# Fitting a nanobody to a Rhizobium heme-binding protein

The nanobody covers a patch of helix, strand and loop on a heme-binding protein from Rhizobium, where acidic side chains and a lysine lie beside nonpolar residues.

Target: MSKTSIVREAFAISLETATRLVSAAIASEERQSIPMSVVVVDAAGQLVHASRMDGATLLSYEVAQRKAWTAAMTGFDTDGVRHFIESDAGSLRSMPHLPGFSVVSGGLPIIVDKRCVGAIGVSGGPAPIDLAVAKVALESL

Starting nanobody: DVQLQASGGGSVQAGGSLRLSCVASQNISSIYSMGWYRQVPGSQRERVALIRKGRTKYAGSVEGRFTISRDNAKNSIYLQMNNLKPEDSAVYYCRALKDGIYWGQGTQVTVSS

A model of the two together, with the target as the first chain:
Amino acid sequence: MSKTSIVREAFAISLETATRLVSAAIASEERQSIPMSVVVVDAAGQLVHASRMDGATLLSYEVAQRKAWTAAMTGFDTDGVRHFIESDAGSLRSMPHLPGFSVVSGGLPIIVDKRCVGAIGVSGGPAPIDLAVAKVALESL
Amino acid sequence: DVQLQASGGGSVQAGGSLRLSCVASQNISSIYSMGWYRQVPGSQRERVALIRKGRTKYAGSVEGRFTISRDNAKNSIYLQMNNLKPEDSAVYYCRALKDGIYWGQGTQVTVSS
């Protein structure tokens, strides 16, 4: 008879990987030279690594954090979360009031072996460009 | 979630050709990008070729020799590898990026001089 363990294993994105993601986002052609904020959080939504480029607005950093947090907390990209809450009245009324919540396009979970180990959020340009930059960063892994 | 089945590896002499195939469990038009990566023991996995809507990219060491393509009807991507060299020997992996990163199992390519 096995015992119930007091602890369980969890997996979190490493700083090395988070740094690579942020660097790839900043270097990407898809950014189109728009100054942006790029945020990587762990699976608990806690900051691991981020850059706010010179010229990016302060709002872009806040929004990038919220995109990353939302993707980490839900395990879905922020577009997917938006579509879900638009189809469920209780969620639409309640979830936007969560501190740190954003369904603006540009937040993506980082899924490894079917586990969310963190998330990336990108903000500072038009939403489709923010999203493209986030996707290109994930391509770098 | 996306499952990927890679095939087509094998042994060839230098100068030979191989064609790798990767079949996805989902409609590949819904997948943001797919690609081929390779890994030799003791090294990090490196991107060889990438394909997404309107774009292909290649590692400099394979440009002009390798061609990535996709067939939406077969939910597949391919890597045509021509003029193979011993340094192309590696385990090749198919990769998809959609709502996360998904890997296929590796297929061994061995190029003899």

Numbering is sequential along each chain and follows no antibody scheme. All structures and binding outcomes here are computed rather than measured. Each mutant is compared with its parent, the best design up to that point.

## Y32F/G100T

Q: How does Y32F/G100T stack up against the parent on binding?

A: Far ahead, by prediction, and it becomes the parent. Without its hydroxyl, the CDR1 ring stays against target Lys135 but trades Glu139 for nonpolar Val136. In CDR3, Gly100 only grazes target Ile111, whereas Thr100 rests on Ile111 and Pro109 and hydrogen-bonds to the Pro109 backbone.

Elsewhere, binder Tyr37 loses its bond to the target backbone, Arg95 trades the Leu138 backbone for that of Glu139, and Asp99 approaches target Asp77. Better nonpolar packing may explain the gain, though neither substitution is tested alone.

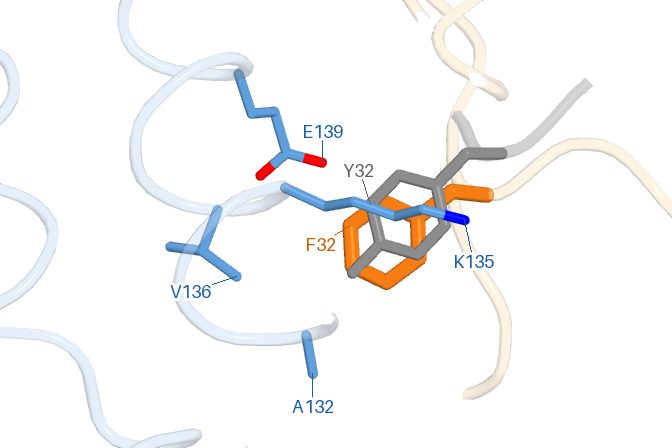
Y32F, with the old side chain in gray, the new in orange, and target Lys135, Val136 and Glu139 in blue. These views use one predicted model apiece and draw its polar contacts as dashes; only those that persist from model to model count as bonds in the text.

## S33D/R52G

Q: How does S33D/R52G fare against the target?

A: It is predicted to fare far worse. In the parent, Ser33 hydrogen-bonds to target Glu139, and CDR2's Arg52 forms salt bridges with Glu30 and Glu139. The mutant cannot be placed reliably, but adding an acid and removing a base probably suits these glutamates poorly.

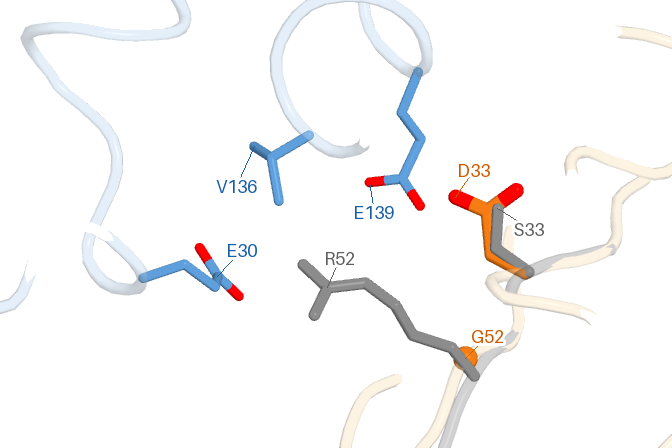
S33D/R52G overlaid on the parent's pose, near target Glu30 and Glu139.

## F32Q/R95L

Q: True or false: F32Q/R95L would impair recognition of the target?

A: True; modelled recognition falls sharply, with no dependable pose. Glutamine may be too polar to replace Phe32 against target Lys135 and Val136, and a leucine side chain cannot make the hydrogen bonds from CDR3's Arg95 to the backbone of Glu139 and Leu141.

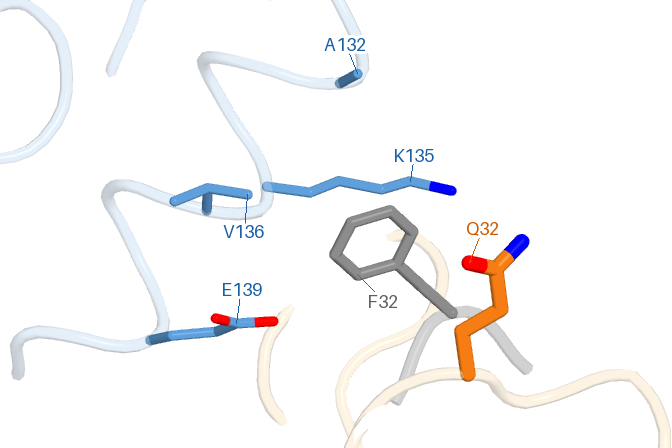
F32Q beside target Lys135 and Val136.

## R95W/D99F

Q: Is R95W/D99F a stronger or weaker binder than the parent?

A: Much weaker, as computed, and its placement is uncertain. Replacing Asp99 removes a like charge near target Asp77, but losing Arg95's bonds to the target backbone, or accommodating two bulky aromatic groups, may outweigh any relief.

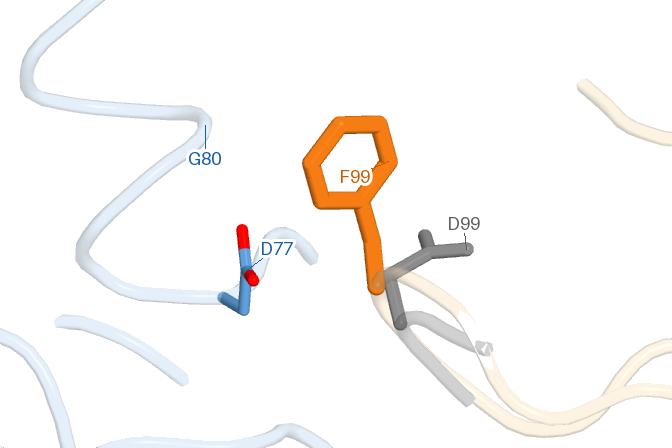
D99F beside target Asp77 and Gly80.

## R55K/D99S

Q: Would R55K/D99S compromise the binder's hold or tighten it?

A: The predicted hold tightens, and both substitutions carry forward. In CDR2, Lys55 keeps arginine's salt bridges to target Glu29 and Glu30. Ser99 still touches target Asp77, but without aspartate's charge. Relieved repulsion is a plausible cause, though R55K may contribute. Binder Arg52 also gains packing against Glu139, while Thr100 loses its bond to Pro109 and Ile101 its contact with Leu138.

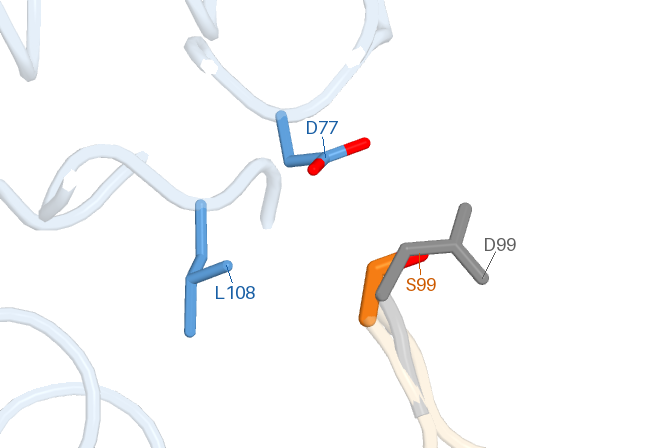
D99S beside target Asp77 and Leu108.

## S33L/T100I

Q: Does S33L/T100I make a better or a worse binder?

A: A far worse one, by prediction, with no reliable pose. Leucine cannot reproduce Ser33's hydrogen bond to target Glu139, and isoleucine adds bulk where Thr100 meets target Pro109 and Ile111. Either could be responsible.

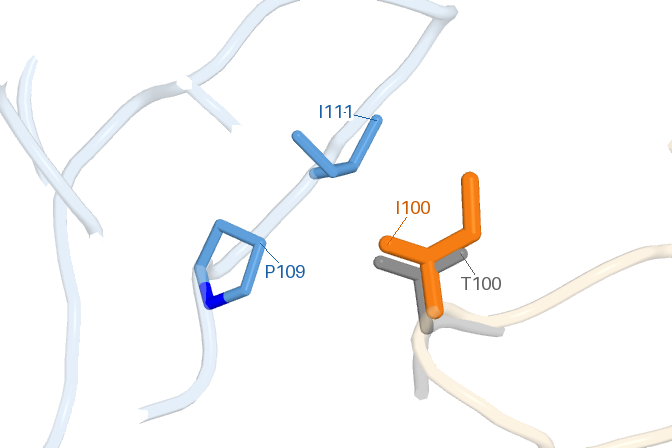
T100I overlaid on the parent's pose, near target Pro109 and Ile111.

## L97K/I101Y

Q: Where does L97K/I101Y stand relative to the parent?

A: Far behind in predicted binding. In the parent's CDR3, Leu97 nestles against target Lys135, Leu138 and Glu139, and Ile101 against Leu141. No convincing pose emerges; the new lysine may repel Lys135, and tyrosine may be too large.

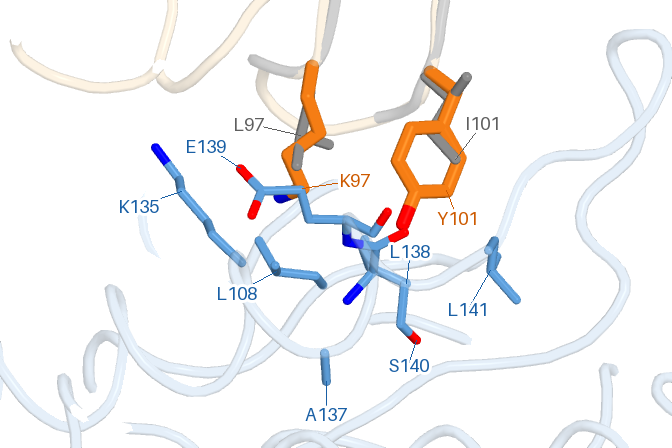
L97K/I101Y overlaid on the parent's pose, near target Lys135, Leu138 and Leu141.

## L50N/R52N

Q: Briefly, how does L50N/R52N fare against the target?

A: Far worse, as modelled. In CDR2, Leu50 leans on target Glu139 and Arg52 pairs with Glu30 and Glu139, but the asparagines hardly reach these partners. Binder Lys55 also loses its salt bridges. Short, neutral amides seem a poor match for this acidic patch.

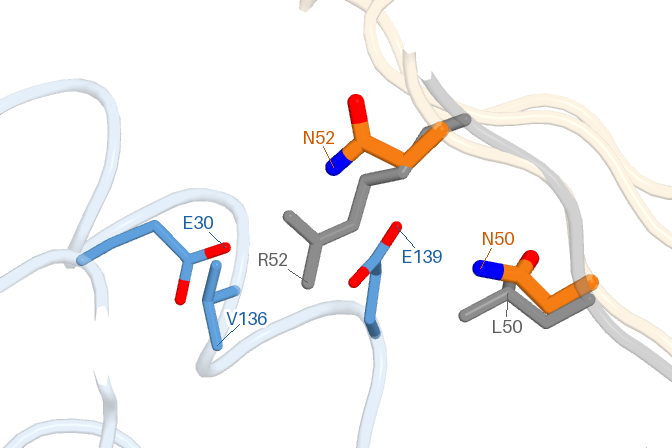
L50N/R52N beside target Glu30 and Glu139.

## S99D/T100V

Q: True or false: S99D/T100V would impair recognition?

A: True; predicted recognition declines. Val100 preserves threonine's packing against target Pro109 and Ile111, while Asp99 puts a negative charge back beside Asp77. Repulsion again fits, although losing the threonine hydroxyl could matter too.

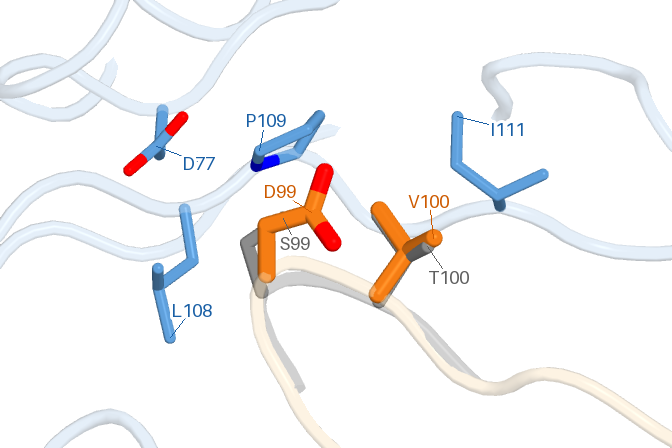
S99D/T100V beside target Asp77, Pro109 and Ile111.

## F32D/R52G

Q: Is F32D/R52G a stronger or weaker binder?

A: Much weaker, by prediction. Asp32 gains a salt bridge to target Lys135 but gives up Val136. Gly52 makes no lasting contact, and Lys55 parts from target Glu29 and Glu30. The new ion pair apparently cannot repay those lost from CDR2.

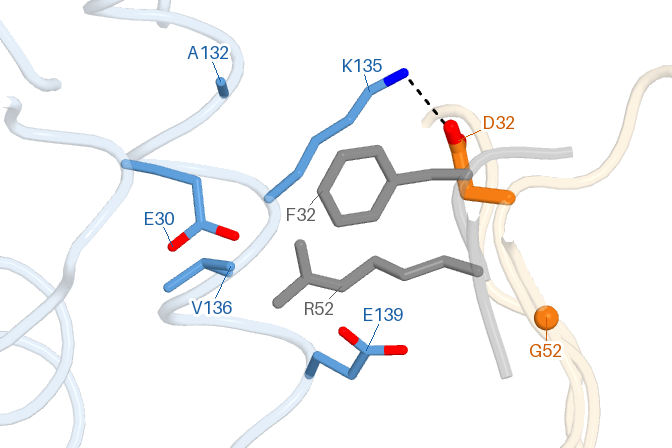
F32D/R52G beside target Glu30, Lys135, Val136 and Glu139.

## S33I/T100H

Q: Would S33I/T100H compromise the hold or tighten it?

A: The computed hold is badly compromised, and the pose is unresolved. Like leucine, isoleucine lacks the hydroxyl that Ser33 offers target Glu139. Histidine may also fit poorly in Thr100's place against target Pro109 and Ile111.

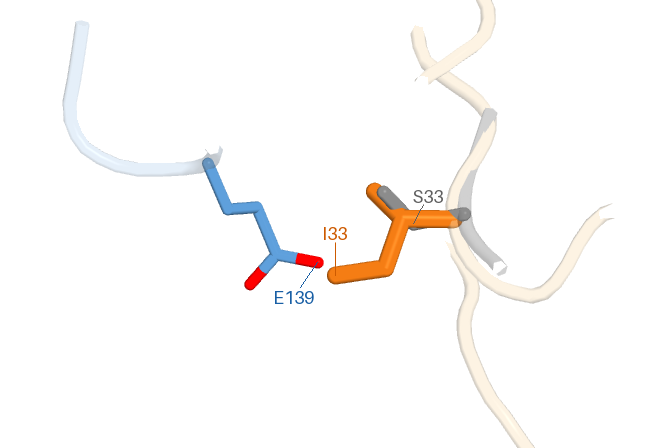
S33I overlaid on the parent's pose, near target Glu139.

## L97W/I101V

Q: Does L97W/I101V yield a better or a worse binder?

A: A far worse one is predicted, without a trustworthy pose. Both positions stay hydrophobic, so shape may matter: tryptophan could crowd Leu97's site by target Leu138, and valine could fall short of target Leu141.

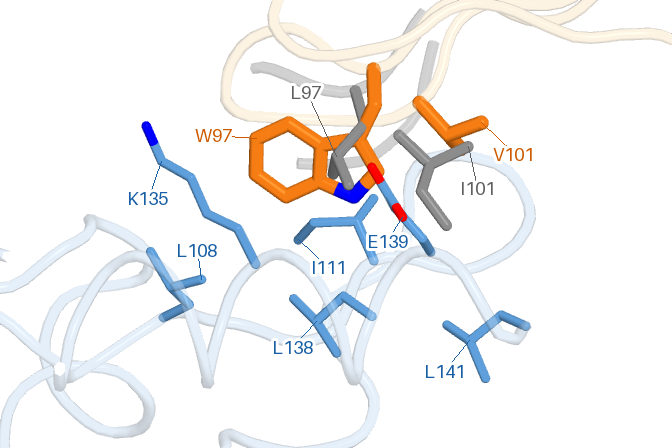
L97W/I101V beside target Lys135, Leu138 and Leu141.

## F32E/L97M

Q: How does F32E/L97M stack up against the parent?

A: Far behind in computed binding, with no settled placement. Glutamate puts an acid where Phe32 meets target Val136, close to Glu139, and flexible methionine may pack less snugly than Leu97.

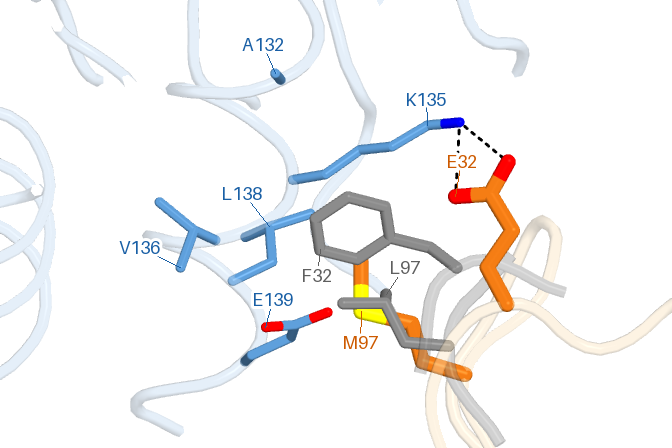
F32E/L97M beside target Lys135, Val136, Leu138 and Glu139.

## K55Y/L97Y

Q: In short, how does K55Y/L97Y fare?

A: Far worse, by prediction. Tyr55 hydrogen-bonds to target Glu29 in place of lysine's salt bridges, and Tyr97 keeps target Leu138 and Glu139 but loses Lys135. Binder Arg52 and Ser99 also lose packing. New contacts, including a salt bridge from binder Asp1 to target Lys114, apparently do not compensate.

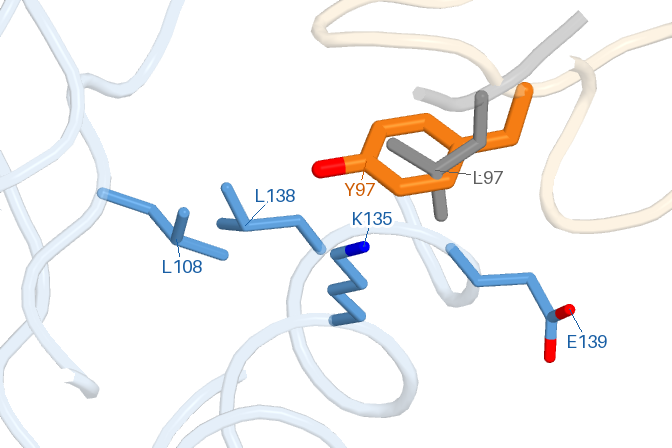
L97Y beside target Lys135, Leu138 and Glu139.

## F32Y/R52K

Q: True or false: F32Y/R52K would impair recognition?

A: True; modelled recognition drops steeply. Tyr32 leaves target Val136 and hydrogen-bonds to Glu30. Lys52 keeps arginine's salt bridges, but Lys55 loses its own, while Thr100 gains bonds to the target backbone. These mixed changes only partly explain so large a drop.

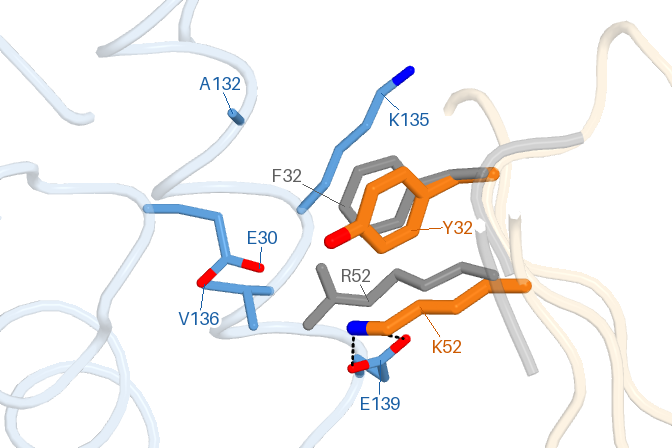
F32Y/R52K beside target Glu30, Lys135, Val136 and Glu139.

## Y32F/R55K/D99S/G100T

The best design carries these four substitutions. It is predicted to bind far better than the start, with a confidently modelled interface.

Final nanobody: DVQLQASGGGSVQAGGSLRLSCVASQNISSIFSMGWYRQVPGSQRERVALIRKGKTKYAGSVEGRFTISRDNAKNSIYLQMNNLKPEDSAVYYCRALKSTIYWGQGTQVTVSS

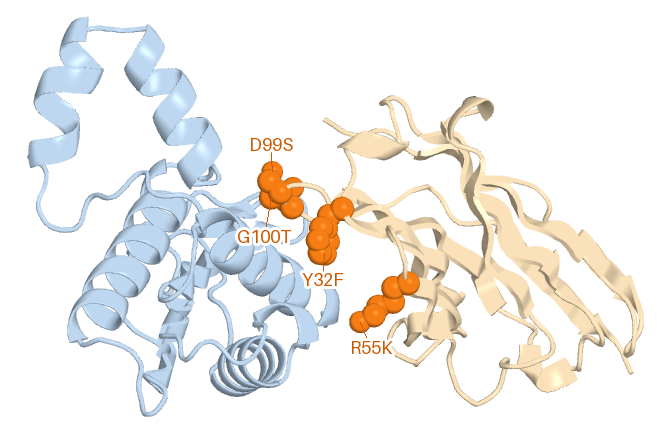
The final complex, with the target pale blue, the binder pale orange, and the Y32F/R55K/D99S/G100T side chains as orange spheres.

## What this target wants

Because substitutions come in pairs, preferences at single positions are inferences. The predictions favor surrounding target Glu139 with a small hydrogen-bonding Ser33, a nonpolar Leu50, a charge-paired Arg52 and a backbone-binding Arg95, while a positive residue at binder position 55 meets Glu29 and Glu30.

They also favor well-fitted packing: binder Phe32 on Lys135 and Val136, Leu97 on Leu138, Thr100 on Pro109 and Ile111, and Ile101 on Leu141. A small neutral residue at 99 suits target Asp77.

They disfavor acids at binder positions 32, 33 and 99, larger side chains at 33 and 100, charge or aromatic bulk at 97, and even conservative changes that cost CDR2 its salt bridges.